The target was the flagella biosynthesis regulatory protein FliT from Enterobacterales: MDIMAAYEQVLKLSEQMLTLAKNQQWDQLIEMEMDYLKSVEIITKMIKPTEGELIIQQQLTNMLKKILENENETRNLLRARLDKLAVLIRQTEQEQRVQNSYGQFSEHSYYPDLNLK

The starting nanobody, numbered sequentially like the target, was: DVQLQASGGGSVQAGGSLRLSCVASQNISSAVSVGWYRQVPGSQRERVALILLGETDYAGSVEGRFTISRDNAKNSIYLQMNNLKPEDSAVYYCRASFGGIYWGQGTQVTVSS

Backbone model:
Amino acid sequence: MDIMAAYEQVLKLSEQMLTLAKNQQWDQLIEMEMDYLKSVEIITKMIKPTEGELIIQQQLTNMLKKILENENETRNLLRARLDKLAVLIRQTEQEQRVQNSYGQFSEHSYYPDLNLK
Amino acid sequence: DVQLQASGGGSVQAGGSLRLSCVASQNISSAVSVGWYRQVPGSQRERVALILLGETDYAGSVEGRFTISRDNAKNSIYLQMNNLKPEDSAVYYCRASFGGIYWGQGTQVTVSS
């Protein structure tokens, strides 16, 4: 596979990942990320310093720029989801703590002087 | 819209060979990646072999024993499994990534010692 075709496939993967993130399809995103990371490793090994191929270098640079833009937007969407999950986890833990406090209060309900200290 | 049909599983003694096949309902030449995964009950699926960007990649536990291939004319993906071991026993799934990720229904491989 030539380097242009390889970069086009990586660009396609990055676009599909962004679509999955926008659609909140997180399990598929994680699976596709494994393919994406391997594909980046592959194209990195394909890069060769070639002075006489300026047009090809410009096309590769443009595709790489788009790939990185897609990656950044996908990362931002994933970070926002992780932040939301962290808030929900803390809220669930607080609800459990309140429930446990009510249970303990019911158990010790007739020693009000202990509650005042 | 893409359907994958896996076959070729069965029972074999340790040291034996099997060849798995996976037929796609549409043109597989447009898939970005094709691969084989396996799953033992109670565990997560693990990647066994992958073709991505014209390169093959194998899990360390199967390298040198398994060979993934594709035949675009037959819309098929293959896994040749040689020198099979009991720890290779699992349900094997083919997978292809087009505009999304598509899985075959799986085929059982059982390797007896």
């Amino acid at each position: 596979m030539d380097i242009m075709a390889a970069y086009e496939q990586v660009l396609k993967l990055s676009e599909q990942m962004l679509t999955l993130a926008k659609n909140q399809q997180w399990d598929q995103l994680i699976e596709m990320e494994m393919d994406y990371l391997k594909s980046v490793e592959i194209i990195t090994k394909m890069i060769k310093p070639t002075e006489g191929e300026l047009i090809i270098q410009q096309q590769l640079t443009n595709m790489l720029k788009k790939i990185l833009e897609n990656e950044n937007e996908t990362r931002n969407l994933l970070r926002a989801r992780l932040d939301k999950l962290a808030v929900l986890i803390r809220q669930t833990e607080q609800e459990q703590r309140v429930q446990n406090s009510y249970g303990q209060f019911s158990e010790h309900s007739y020693y009000p002087d202990l509650n005042l200290k | 819209d893409v359907q994958l049909q896996a076959s070729g599983g069965g029972s074999v003694q340790a040291g034996g060979s099997l060849r798995l096949s996976c037929v796609a309902s549409q043109n597989i030449s447009s898939a970005v990646s094709v691969g084989w995964y396996r799953q033992v009950p109670g565990s997560q699926r693990e990647r066994v072999a992958l073709i991505l960007l014209g390169e093959t990649d194998y899990a360390g536990s199967v390298e040198g024993r398994f060979t993934i291939s594709r035949d675009n004319a037959k819309n098929s993906i293959y896994l040749q499994m040689n020198n099979l071991k009991p720890e290779d026993s699992a349900v094997y799934y083919c997978r292809a990534s087009f505009g999304g990720i598509y899985w075959g229904q799986g085929t059982q491989v059982t390797v007896s010692s």

All structures and changes in binding described here were computed, and none was checked by experiment.

## Mutant 1

With S33R, E55A and S97D, the nanobody was predicted to bind far worse than the starting design, which remained the template, the best design so far. No reliable pose emerged. CDR1's Ser33 had hydrogen-bonded to FliT's Asp35, and CDR2's Glu55 had packed against FliT's Ile42. Aspartate at CDR3 position 97 may also have repelled nearby Asp35.

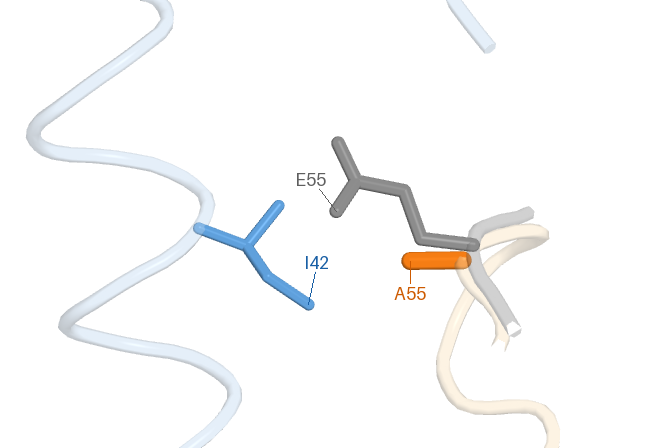
E55A overlaid on the template pose near target Ile42, with the old side chain gray, the new orange and target residues blue. Throughout, dashed lines are the polar contacts of just the one model drawn; the text goes by what most predictions agree on, which may be fewer bonds.

## Mutant 2

L53F, R95G, G99R and G100P gave far worse predicted binding and no dependable pose. CDR2's Leu53 had nestled among FliT's Met1, Ala6, Gln9, Ser39 and Ile42, where a ring might fit poorly. Glycine could not replace the salt bridge from CDR3's Arg95 to FliT's Asp35.

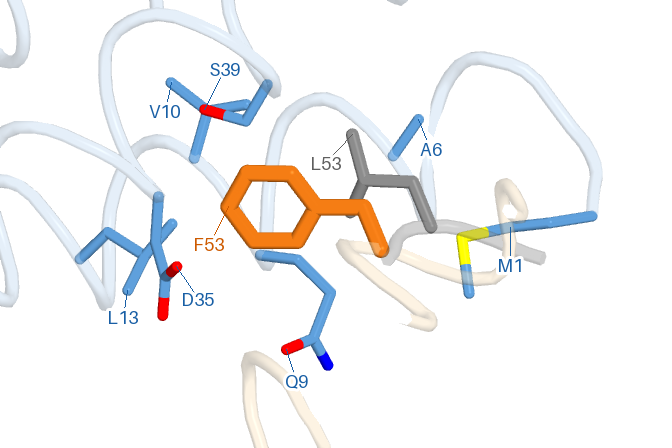
L53F overlaid on the template pose near target Met1, Ala6, Gln9 and Ser39.

## Mutant 3

The mutant carrying L52I, G54S and S97R was predicted to bind far worse. CDR2's Leu52 had rested against FliT's Asp35, Lys38, Ser39 and Ile42, while the other two positions only grazed the target. Without a trustworthy pose, the cause stayed unclear.

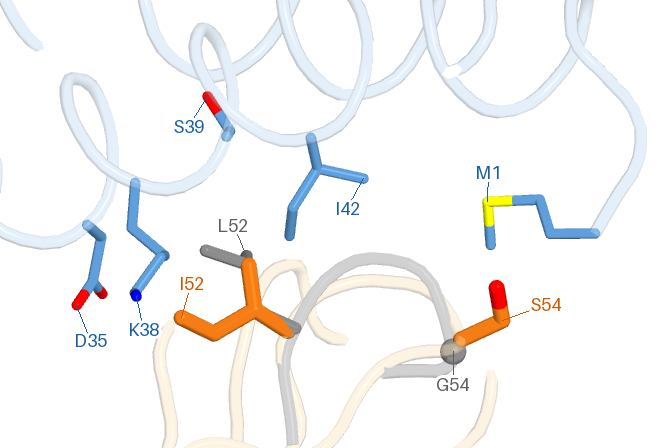
L52I and G54S overlaid on the template pose near target Met1, Asp35 and Ser39.

## Mutant 4

Pairing L53Y with D57N in CDR2 made predicted binding far worse, leaving the pose uncertain. Neutral asparagine could not keep Asp57's salt bridge to FliT's Lys38, and tyrosine may have crowded Leu53's site.

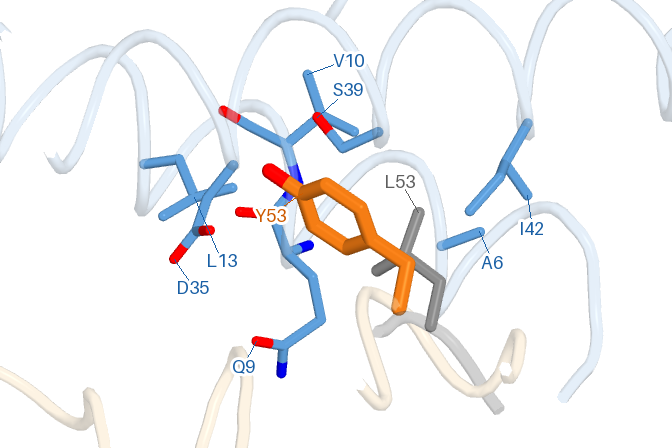
L53Y overlaid on the template pose near target Ala6, Gln9 and Ile42.

## Mutant 5

S30E, G54D and I101L were together predicted to bind better, and this mutant became the template. CDR2's Asp54 packed against FliT's Met1, which glycine had only brushed. CDR3's Leu101 kept isoleucine's packing on FliT's Glu31 and Met32 and added a backbone hydrogen bond to Gln28. The binder's Arg95 traded its hydrogen bond to Glu31's backbone for a salt bridge with that residue. CDR1's Glu30 made no lasting contact, so the gain probably arose elsewhere.

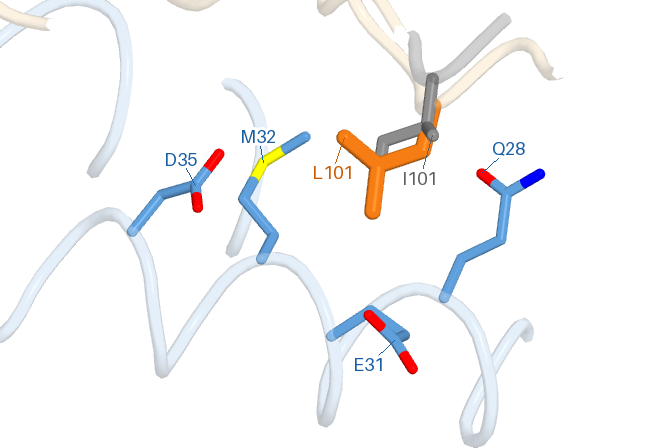
I101L beside target Gln28, Glu31 and Met32.

## Mutant 6

Combining D54R, D57S, R95Y and G99R led to far worse predicted binding. The nanobody adopted a different pose, with its Arg54 salt-bridged to FliT's Glu71 but close to the like-charged Arg75. Losing the bridges made by the binder's Asp57 and Arg95 plausibly unseated it.

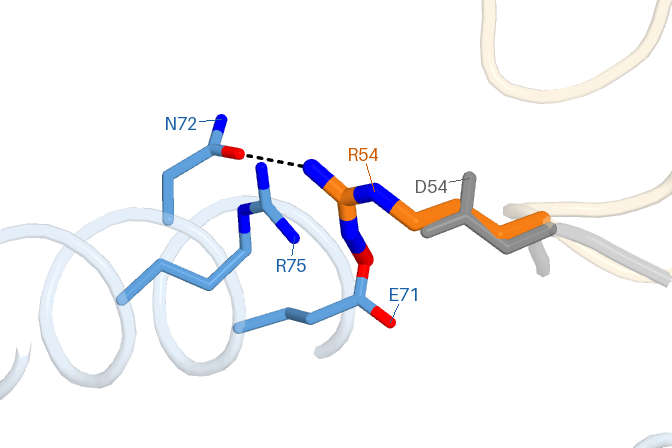
D54R near target Glu71 and Arg75, with the old binder overlaid on the new pose.

## Mutant 7

The V32R and L52I mutant was predicted to bind far worse. In CDR1, Arg32 kept valine's packing on FliT's Lys12 and Leu13 but lost Gln9. Ile52, branching closer to its backbone than leucine, retained FliT's Asp35 and Ser39 but lost Lys38 and Ile42. The binder's Arg95 also lost its Glu31 bridge, so the interface thinned without evident compensation.

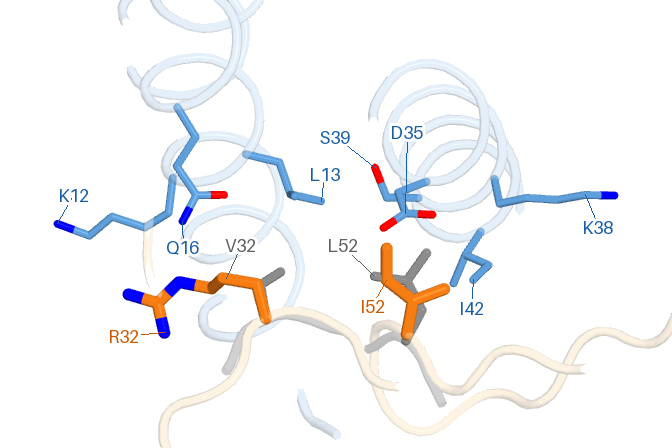
V32R and L52I near target Lys12, Leu13, Asp35 and Ser39.

## Mutant 8

Predicted binding was far worse with S33M and D57E, and no convincing pose formed. Methionine lacked the hydroxyl that Ser33 could offer FliT's Asp35. Glutamate preserved the charge facing FliT's Lys38, though its extra length may have mattered.

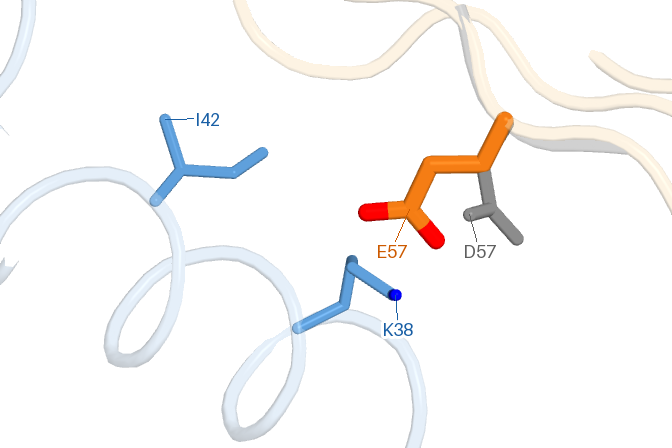
D57E overlaid on the template pose near target Lys38 and Ile42.

## Mutant 9

L52G, D54P, G99F and L101V produced a mutant predicted to bind far worse. Its pose was unresolved, but glycine removed Leu52's packing side chain, proline constrained CDR2, and valine shortened the residue facing FliT's Glu31 and Met32.

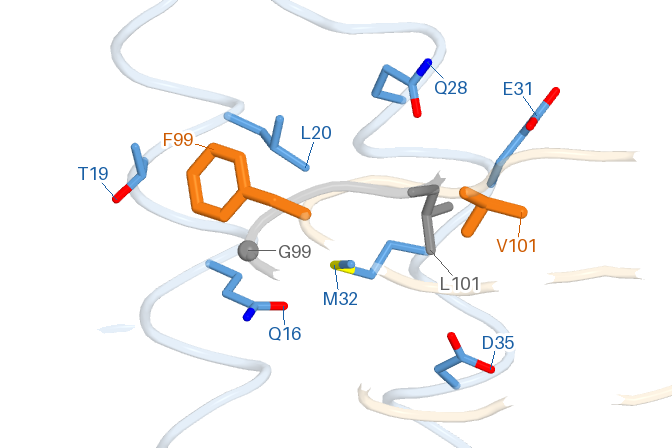
L101V and G99F near target Gln16, Glu31 and Met32.

## Mutant 10

With S33N, L52F, S97N and F98Y, binding was predicted to be far worse. The binder's Asn33 and Asn97 both hydrogen-bonded to FliT's Asp35, while Tyr98 made no stable contact. Phe52 reached FliT's Gln9, Leu13 and Ile43, and the neighboring Leu53 lost FliT's Ser39 and Ile42, suggesting that the ring displaced useful packing.

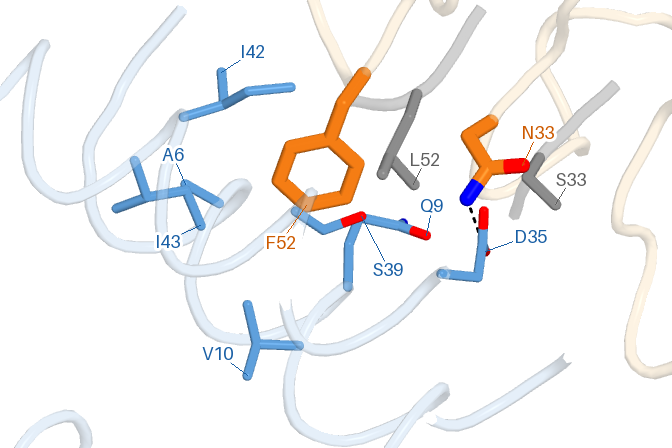
L52F and S33N near target Gln9, Asp35, Ser39 and Ile42.

## Mutant 11

S33P, D54M, R95N and G100L were predicted to make binding far worse. No reliable pose remained, perhaps because both binder residues bonded to FliT's Asp35, Ser33 and Arg95, were replaced at once.

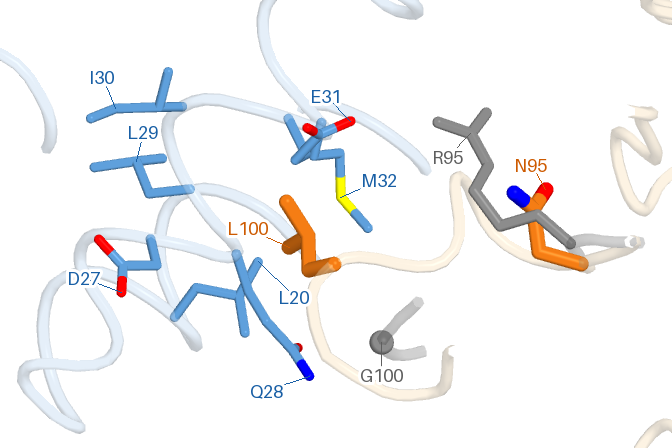
G100L and R95N overlaid on the template pose near target Gln28, Glu31 and Met32.

## Mutant 12

The E55L, S97W, G99Y and G100E mutant was predicted to bind far worse and could not be placed with confidence. The binder's Ser97 had hydrogen-bonded to FliT's Gln16. Large rings replacing it and Gly99 may have crowded CDR3 against that helix.

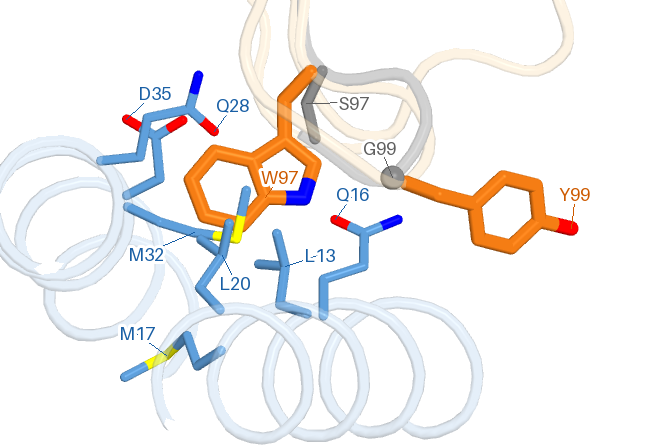
S97W and G99Y overlaid on the template pose near target Leu13, Gln16 and Met32.

## Mutant 13

Far worse binding was predicted for S33N, L50R and L101K, with no settled pose. CDR2's Leu50 had lightly touched FliT's Asp35, and arginine there might have been repelled by the target's nearby Lys38. Lysine at 101 put a charge where leucine had packed on FliT's Met32.

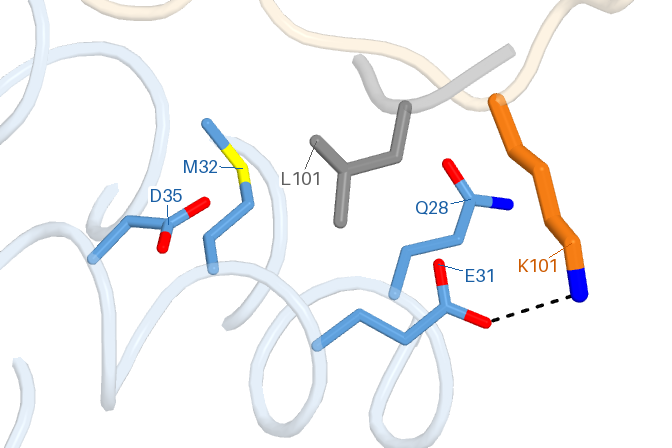
L101K near target Gln28, Glu31 and Met32.

## Mutant 14

G99Q and L101H, both in CDR3, gave far worse predicted binding and an uncertain pose. Glycine may have allowed a close approach to FliT's Gln16, or histidine's rigid ring may have fitted poorly against FliT's Glu31 and Met32.

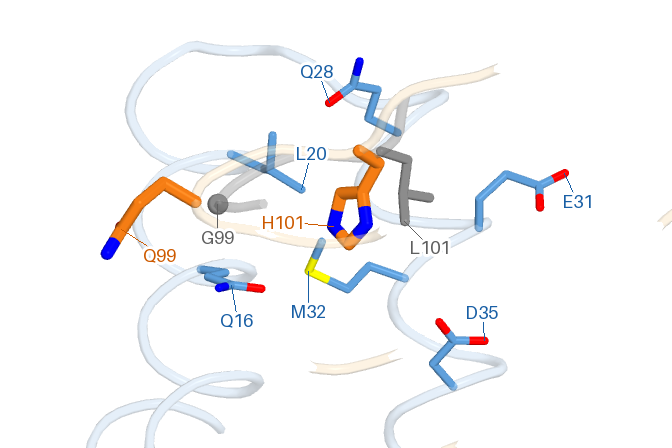
L101H and G99Q overlaid on the template pose near target Gln16, Glu31 and Met32.

## Mutant 15

V32R, L52I, S97N and G100R yielded a mutant predicted to bind better, which became the template. Arg32 now hydrogen-bonded to FliT's Gln16 and the backbone of Lys12. The binder's Asn97 and Gly99 backbone also bonded to Gln16, while Arg100 only skimmed the target. Ile52 again packed on just Asp35 and Ser39 of FliT.

Mutant 7 had carried V32R and L52I alone, so adding S97N and G100R reversed the outcome, possibly by organizing the bonds around Gln16. Their separate contributions remained unknown.

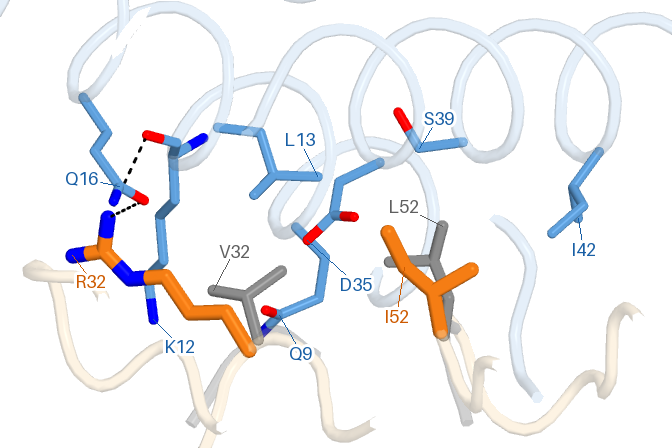
V32R and L52I near target Lys12, Gln16, Asp35 and Ser39.

## Mutant 16

Introducing L53E and L101N made predicted binding far worse, without a dependable pose. Glutamate placed a charge in the largely nonpolar site around FliT's Met1, Ala6 and Ile42, probably a costly burial. Asparagine may also have lost Leu101's packing on FliT's Glu31.

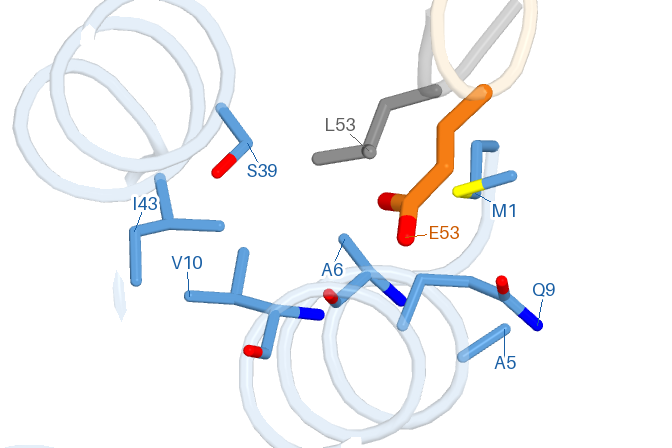
L53E overlaid on the template pose near target Met1, Ala6 and Gln9.

## Mutant 17

The F98D and L101Q mutant was predicted to bind better and replaced the template. Leu101 had by then packed only on FliT's Glu31, whereas Gln101 hydrogen-bonded to FliT's Gln28 backbone and packed on Met32. Glutamine's flexible stem and neutral polar tip seemed suited to both jobs. Binder position 98 had no persistent contact before or after, though an indirect effect was possible. Framework Arg47 gained packing on FliT's Met34, despite approaching the like-charged Lys38.

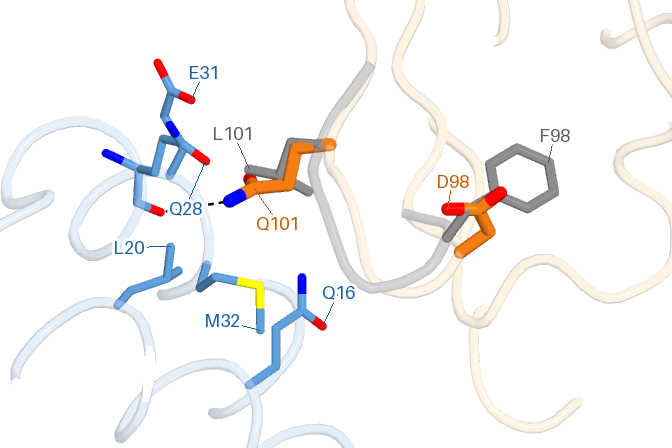
L101Q and F98D near target Gln16, Gln28 and Met32.

## Mutant 18

With L50Q and L53Y in CDR2, the nanobody was predicted to bind far worse and lacked a credible pose. Leu50 had been packing on FliT's Lys38, a role polar glutamine might fill poorly. As in mutant 4, Tyr53 may have been too bulky.

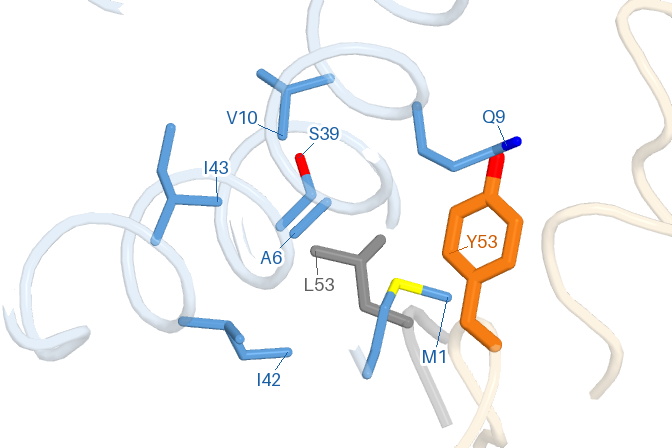
L53Y overlaid on the template pose near target Ala6, Gln9, Ser39 and Ile42.

## Mutant 19

R32H and L53H together gave far worse predicted binding. His32 hydrogen-bonded to FliT's Gln9 and Ser39 but lost arginine's bonds to Lys12 and Gln16. His53 bonded to FliT's Gln9 but gave up packing on Ala6, Ser39 and Ile42. The new polar contacts apparently did not repay these losses.

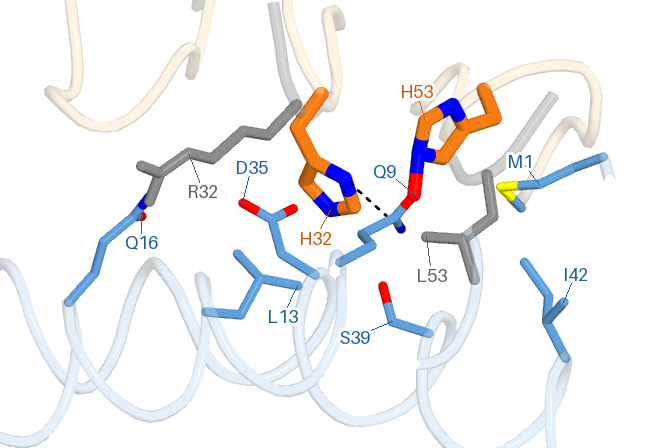
R32H and L53H near target Met1, Gln9, Gln16 and Ser39.

## What FliT wants from a binder

Mutant 17 was the best design, predicted to bind far better than the start and with a confidently modelled interface. It carried S30E, V32R, L52I, G54D, S97N, F98D, G100R and I101Q.

Its sequence was: DVQLQASGGGSVQAGGSLRLSCVASQNISEARSVGWYRQVPGSQRERVALIILDETDYAGSVEGRFTISRDNAKNSIYLQMNNLKPEDSAVYYCRANDGRQYWGQGTQVTVSS

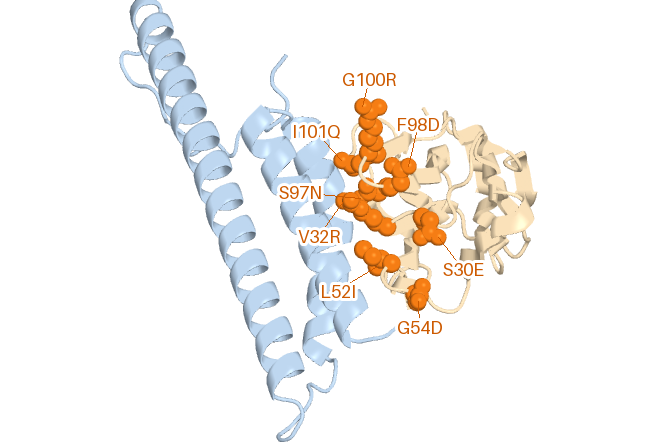
The final complex, with FliT pale blue, the nanobody pale orange and side chains differing from the start as orange spheres.

The predictions favored compact aliphatic side chains at binder positions 52 and 53, especially Leu53 against FliT's Met1, Ala6 and Ile42. They favored complementary charges, with Arg95 facing FliT's Asp35 and Asp57 facing Lys38, alongside a small hydrogen-bond donor, Ser33, for Asp35. Around FliT's Gln16, they favored Arg32, Asn97 and Gly99 as a group, with Arg32 helpful only in a suitable CDR3 context. Position 101 appeared to need a side chain such as glutamine that could pack on FliT's Met32 and bond to Gln28.

The predictions argued against rings at binder positions 52 and 53, charge at 53, bulk at 99, and replacing Ser33, Asp57 or Arg95. Because every mutant combined several mutations, these preferences remained inferences rather than isolated effects.